Our target was a thioesterase superfamily protein from Cytophagales: MDVNTRLSVFQALVGQPMTQSPSGVGRWLAGTLQTAEEGRMVATYLIRDDMVNPMQVLHGGAASAILDDLCGLTVFALGREFGYTSVNLNMDFLNPARLGETLTAEAIVTRAGRNIVHVEGRITNEAGKLIAKCSTNLVQTGVKL

We began with this minibinder of 63 residues: SSMSREEREEALERQLRELVRRYGIKGSKDLSIEFAREALELAKENGVPLIAFIRILPKVLKS

The predicted pose of the binder on its target:
Amino acid sequence: MDVNTRLSVFQALVGQPMTQSPSGVGRWLAGTLQTAEEGRMVATYLIRDDMVNPMQVLHGGAASAILDDLCGLTVFALGREFGYTSVNLNMDFLNPARLGETLTAEAIVTRAGRNIVHVEGRITNEAGKLIAKCSTNLVQTGVKL
Amino acid sequence: SSMSREEREEALERQLRELVRRYGIKGSKDLSIEFAREALELAKENGVPLIAFIRILPKVLKS
């Protein structure tokens, strides 16, 4: 049985900004990976000027990008032979987060079928307040990795 | 100075095989964090993107 080398690589990146993310959006977000486990990723994100609306509140689009990217990374780290793609992203925006805050995002694979992988994500602030959450399904493509 | 993608990947593969030997790794079992970080640095130094490195590393570990 082959070792999950993708997961091993991400475990080695813990503590570093994700400047080499396979995703350009992930590189732009520049989150710092805190935990890499099979089916679970945790990262922190500094809310920057280019992530907020005019009231300096985290843009819903930026929150969505954080969770979509982290959920996708979590599935990529499962080491599957074929790539997966999101077919939905259901977001709940629950509390504001502001410019300069550091957020913690967590993605958990709750079901890993062959064709469909279901992932749930959440974003909390430094006080542990829930900022946003998501559910998403990723479906297997024909693209071999 | 400018190598083809294939040439950069071949150079990385050779360097990774040497690294595997230096660490005494047999097969693709447990990878140490220090090995993985050195391997990532080699990929960076050879201009090999992460997605390609992730494909190359398992091949090196299987031999």

The site took in a helical stretch of the target from T5 to L13, the nearby V3, a loop including Q20 and P22, and the helical residues L73 and F76. Much of this surface was nonpolar, and the binder met it mainly with its second and third helices. Every structure and binding effect here came from computation rather than experiment.

## Design 1

The first replacements, K29E, A36L, P49D and I51F, together gave a predicted gain. In helix 2, L36 rested against target S8 and A12, which alanine had only grazed. In helix 3, F51 kept the contact with target F76 and added P22, which the loop residue D49 now met too. Binder L50 picked up target F10 and a backbone-to-backbone hydrogen bond with Q20, while E29 made no lasting contact and P58 eased off target T5. Larger nonpolar side chains probably covered the site better, though no single replacement could take the credit. All four were kept.

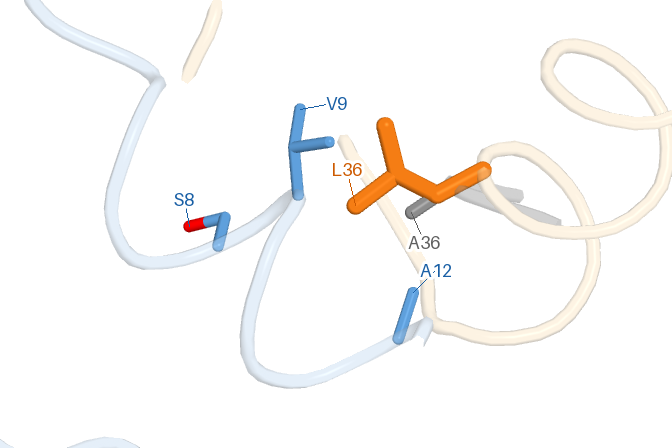
A36L is shown beside target S8, V9 and A12, with the old side chain gray, the new one orange and the target's residues blue. Only one of the repeated predictions is pictured each time, with dashes for its possible hydrogen bonds; the text counts only contacts that most of the models share.

## Design 2

Adding L40I and P58I brought a large predicted gain. In helix 2, I40 stayed against target V9 and L13 and gained a backbone hydrogen bond to Q20, which binder K44 now also touched. In helix 3, I58 settled onto target T5, where proline had hardly reached. Proline lacks the amide hydrogen used in helical bonding, so its removal may also have steadied the helix. This became the best design so far.

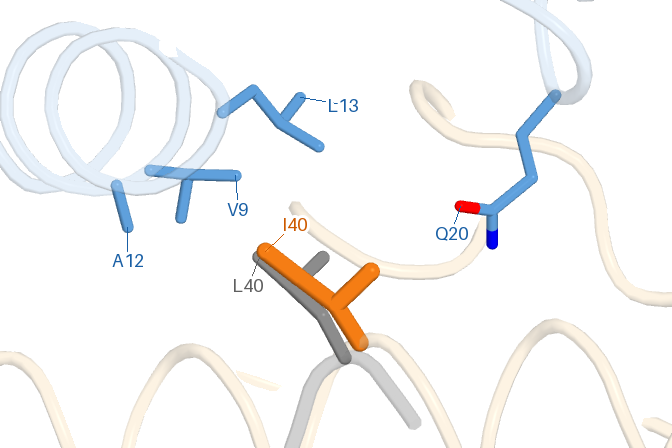
L40I is shown with target V9, A12, L13 and Q20.

## Design 3

With D49W and L57H, the design was expected to be a much weaker binder. D49 had lain against target P22, and L57, in helix 3, had brushed target T5 and V9. No reliable bound arrangement emerged, so we could only guess that tryptophan crowded the loop or that histidine was too polar for its surroundings.

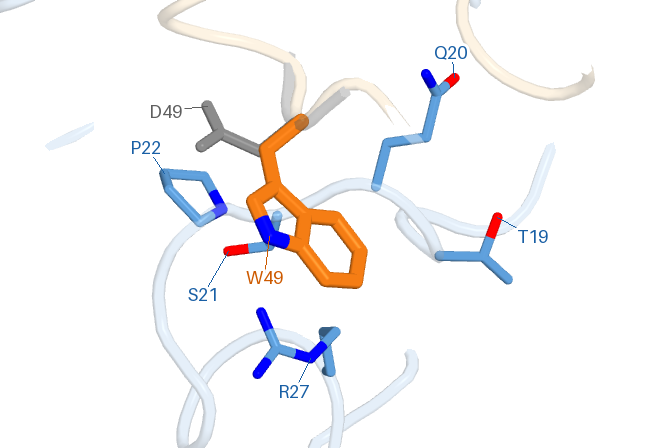
D49W is shown near target Q20, S21 and P22.

## Design 4

Next came R37L, A43L, D49M and L50H, and a large predicted loss. The binder could not be placed with confidence. Previously, R37 had hydrogen-bonded to the backbone of target A12, A43 had skimmed target Q20, and D49 had met target P22. L50, in helix 3, had nestled among target F10, L13 and Q20. A polar histidine seemed ill suited to that oily spot, but it was only one of four suspects.

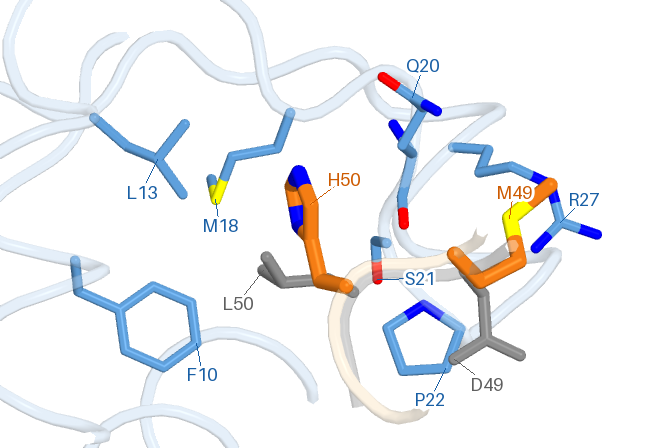
L50H and D49M are shown with target F10, L13, Q20 and P22.

## Design 5

For S28Y with K44H, the predicted loss was large. In the loop before helix 2, tyrosine leaned on target V3, where serine had made only glancing contact with V3 and T5. Histidine, like lysine, lay against target Q20. These contacts did not explain the result.

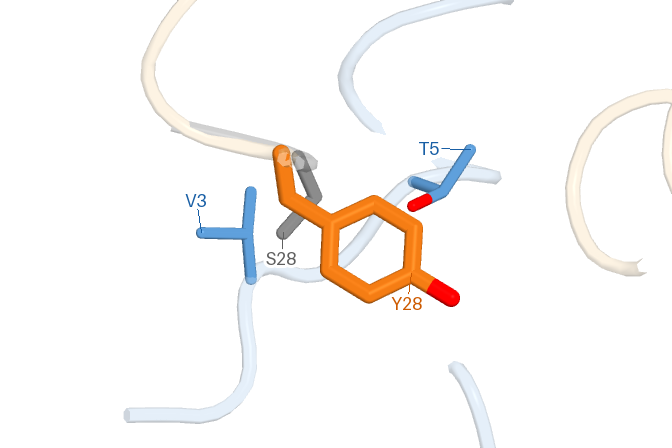
S28Y is shown beside target V3 and T5.

## Design 6

Combining F51I and I58H produced a predicted loss. In the best design so far, F51 spanned target P22, L73 and F76. Isoleucine missed L73, and binder L50 also slipped off target F10. H58 kept its contact with target T5 and added a hydrogen bond to it. That bond may have been poor compensation for reduced nonpolar coverage, since polar groups must shed water to pair up.

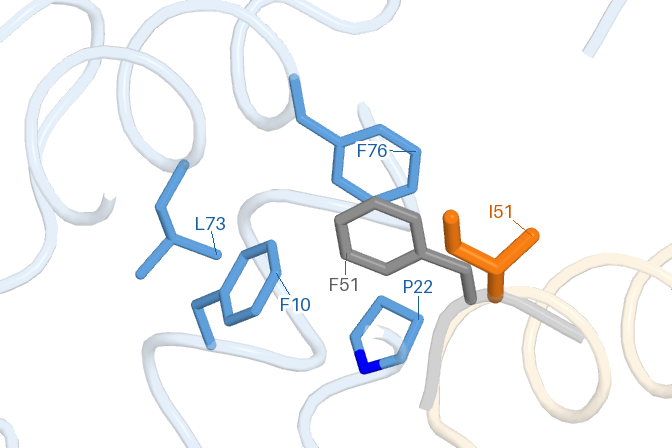
F51I is shown with target F10, P22, L73 and F76.

## Design 7

The design carrying K44H and V48N was expected to be a weaker binder. H44 still touched target Q20, and the loop residue N48 made a backbone hydrogen bond to that glutamine, which valine had scarcely met. The contacts offered no clear cause. K44H had now appeared in two predicted losses, hinting that lysine's charge or reach mattered, though it was never changed alone.

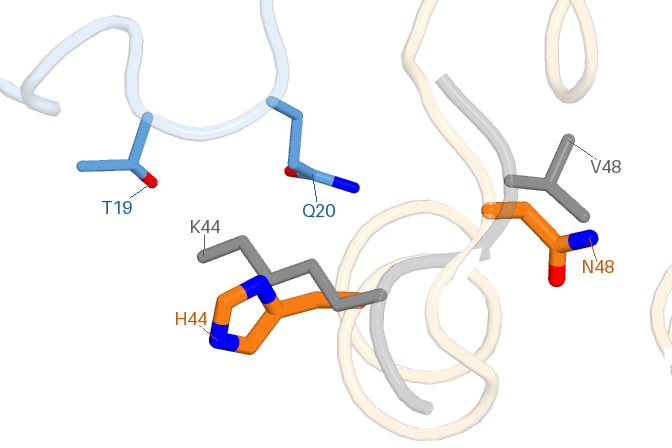
K44H and V48N are shown near target T19 and Q20.

## Design 8

R37V and I58V led to a predicted loss. In helix 2, valine could not reproduce arginine's hydrogen bond to the backbone of target A12. V58 still met target T5, with a smaller side chain. Valine also favors helices less than either residue it replaced, so part of the cost may have lain within the binder.

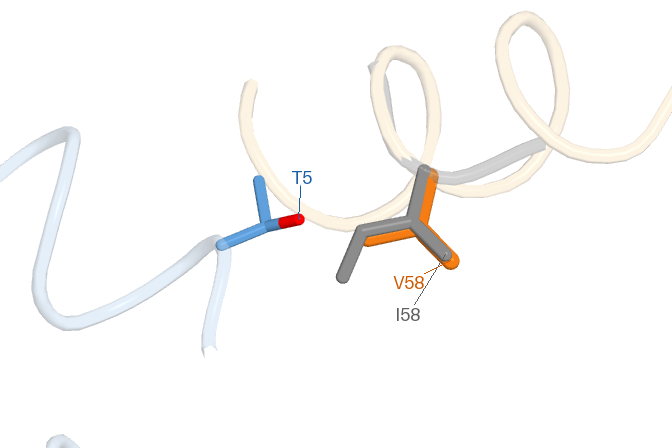
I58V is shown beside target T5.

## Design 9

R37I with L50T left predicted binding about the same. I37 gave up the bond to target A12. T50 lost leucine's packing against target L13 and Q20, but kept F10 and the backbone pairing with Q20, and added a hydrogen bond to that residue's backbone. Binder V48 gained a backbone hydrogen bond to target Q20, and binder I54 reached target F10. These additions may have balanced the losses, and design 2 remained the best design so far.

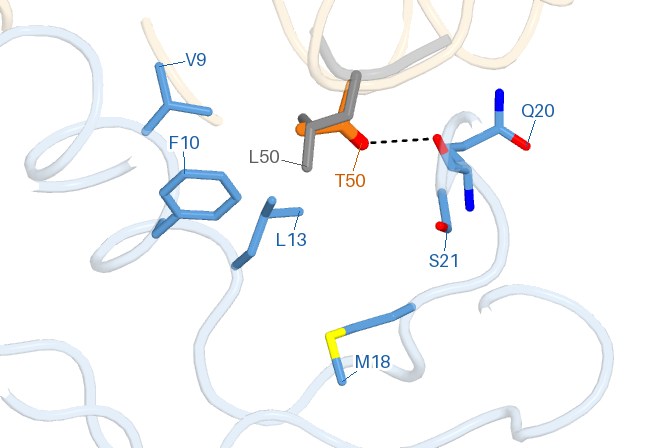
L50T is shown with target F10, L13 and Q20.

## Design 10

Four replacements in helix 3, F51Y, L57E, I58L and L61H, gave a large predicted loss. There was no trustworthy model of the complex to inspect. F51 had covered target P22, L73 and F76, I58 had rested on target T5, and both leucines had lightly touched that threonine. Adding a hydroxyl, a charge and a polar ring plausibly spoiled this nonpolar face.

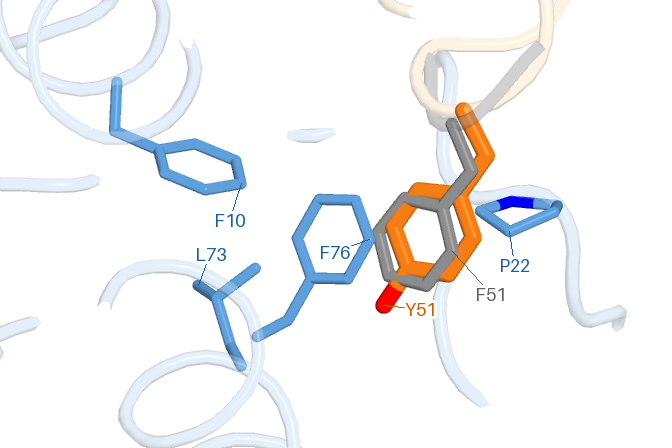
F51Y is shown with target F10, P22, L73 and F76.

## Design 11

With L31F and I40M, a much weaker binder was expected. The loop residue F31 pressed against target T5 and S8, and binder S28 gained contacts with target V3 and T5. But M40 held only target L13, losing V9 and the backbone bond to Q20. Binder L36 shifted from target S8 to V9, R37 lost its bond to target A12, and K44 left target Q20. Extra contact at the edge apparently could not offset a disturbed center.

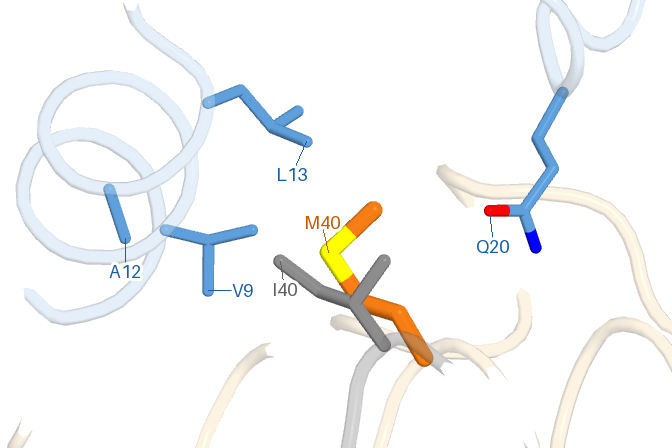
I40M is shown with target V9, A12, L13 and Q20.

## Design 12

L36Q, L50V, F51V and F53V amounted to a large predicted loss. The original side chains had covered much of the site, from target S8, V9 and A12 across to L73 and F76. Making one polar and shrinking the others probably removed too much nonpolar surface, although the binder's position was too uncertain to confirm this.

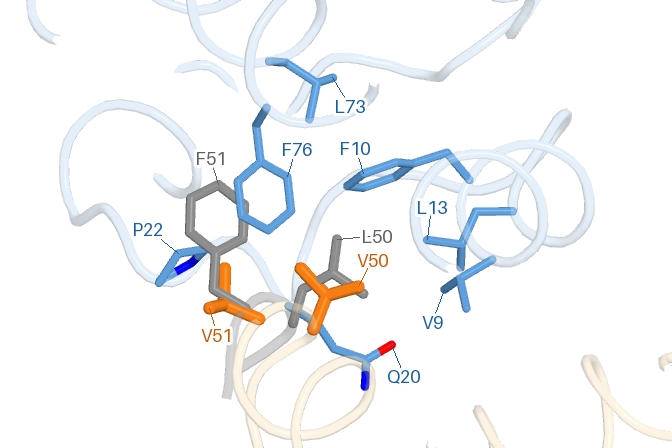
L50V and F51V are shown with target F10, L13, P22, L73 and F76.

## Design 13

The set L31E, I33S, K44Y and F51V came out as a predicted loss. In helix 2, S33 gave up isoleucine's contact with target A12, while V51 fell short of target L73. Y44 stayed on target Q20, E31 remained marginal, and binder L57 gained target T5. The shortened side chains at 33 and 51 offered a plausible explanation.

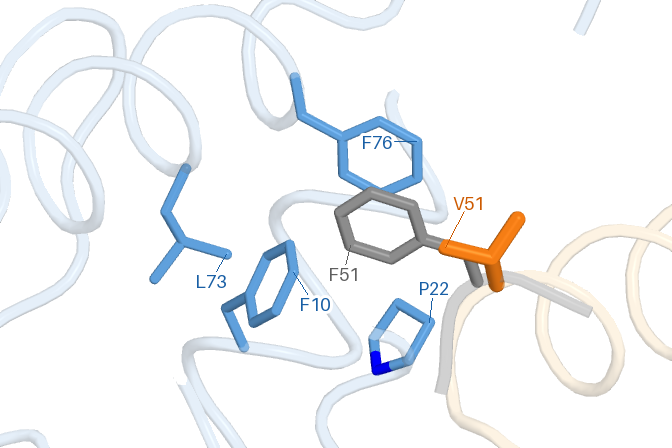
F51V is shown with target F10, P22, L73 and F76.

## Design 14

After R37K and A43E, the design was expected to be a weaker binder. Lysine preserved the positive charge but not the bond to target A12. In helix 2, E43 lay more closely against target Q20 and K44 found a hydrogen bond to target Q16, but I40 lost target V9. The looser nonpolar packing may have outweighed the new polar contacts.

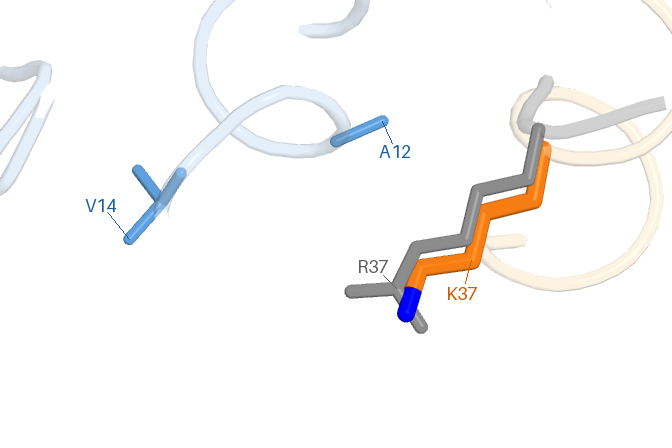
R37K is shown beside target A12 and V14.

## Design 15

Two loop replacements, S28P and L31A, yielded a predicted gain. Proline sat against target V3, while alanine dropped leucine's faint contact with target T5. Farther away, binder K44 hydrogen-bonded to target Q16 and binder L57 closed onto target T5. R37 lost its bond to target A12, so that bond was evidently dispensable here. Proline restricts the backbone and may have held the loop in a helpful shape, though its effect was not separated from alanine's. This became the best design so far.

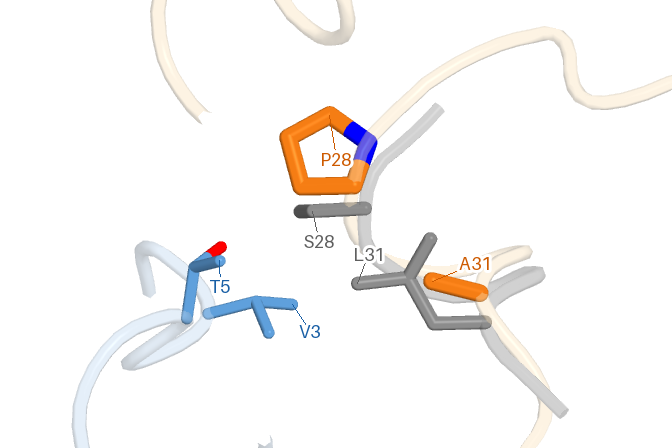
S28P and L31A are shown near target V3 and T5.

## Design 16

V20A and V48L made no appreciable difference to predicted binding. Binder position 20, in helix 1, stayed off the interface, and leucine at 48 only skimmed target Q20, as valine had. Binder L50 lost target F10 without evident cost. Neither replacement was kept.

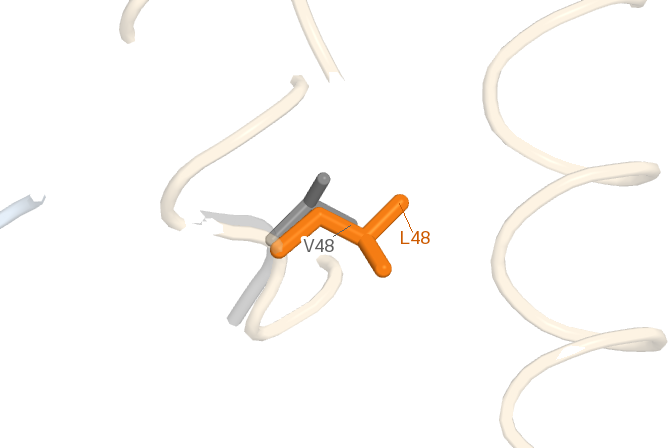
V48L is shown, with no target residue near enough to draw.

## Design 17

With S4T and E18A, expected binding was essentially unchanged. Neither position, one in the opening loop and one in helix 1, engaged the target before or after, which fitted that outcome. The pair was not carried forward.

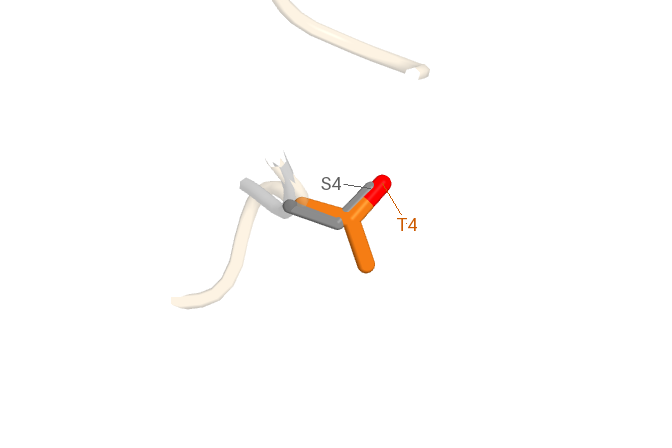
S4T is shown, with no target residue close enough to appear.

## Design 18

K44L and F51S resulted in a predicted loss. Leucine still touched target Q20, but had no side-chain donor for the hydrogen bond to Q16. Serine retained only target P22, giving up L73 and F76. Either the missing bond or the missing ring could have been responsible.

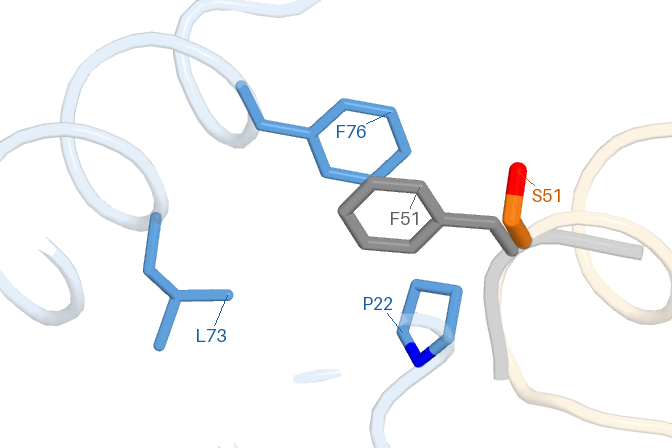
F51S is shown with target P22, L73 and F76.

## Design 19

For R5K with V48L, the prediction hardly moved. Binder position 5, in helix 1, had no lasting target contact either way. Again L48 only brushed target Q20 and L50 let go of target F10, suggesting that this contact was not essential. Neither replacement was retained.

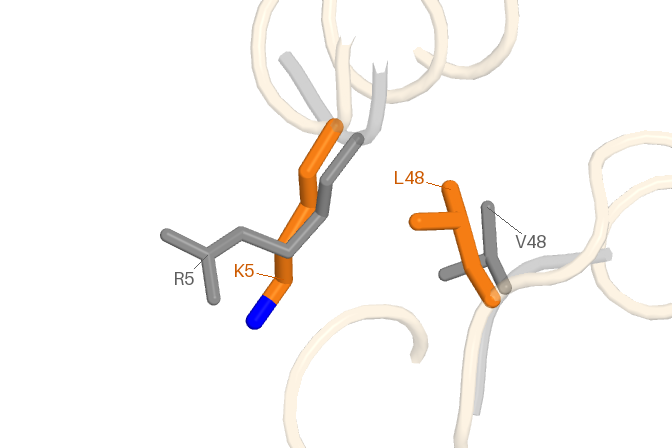
V48L and R5K are shown, with no target residue near enough to include.

## The design and its target

Design 15 was the best overall, a large predicted gain over the start, with a confidently modelled interface. It carried S28P, K29E, L31A, A36L, L40I, P49D, I51F and P58I.

Its sequence was: SSMSREEREEALERQLRELVRRYGIKGPEDASIEFLREAIELAKENGVDLFAFIRILIKVLKS

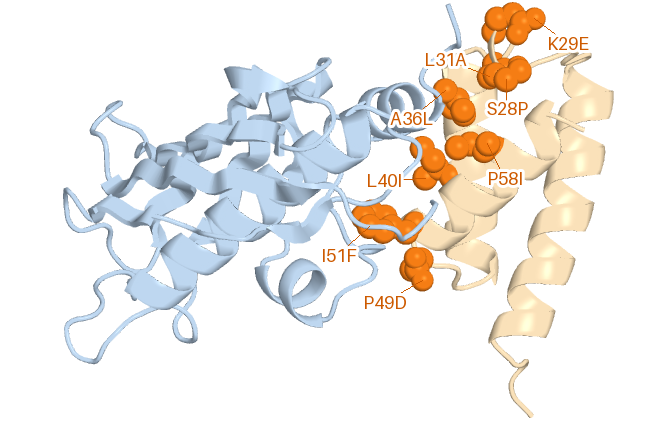
The whole final complex is shown with the target pale blue, the binder pale orange and the side chains that differ from the start as orange spheres.

So what did this target want? Because replacements always came in groups, the lessons were inferences. The predictions favored a broad nonpolar face, with binder I33, L36, I40 and F53 covering target S8, V9, A12 and L13, and binder I54 bridging target R6, V9 and F76. They favored phenylalanine at 51, large enough to span target P22, L73 and F76, and aliphatic side chains at 57 and 58 against target T5.

Along the target's loop, they favored lysine at 44, reaching target Q16 and Q20, aspartate at 49 beside target P22, and leucine at 50, its backbone paired with target Q20, though threonine was tolerated there in one combination. In the binder's own loop, they favored proline at 28, against target V3, together with a small residue at 31.

The predictions went against combinations that shrank F51, replaced K44, put methionine at 40 or introduced several polar groups into the nonpolar face. Replacements far from the interface made little predicted difference, and an added hydrogen bond did not by itself signal a predicted gain.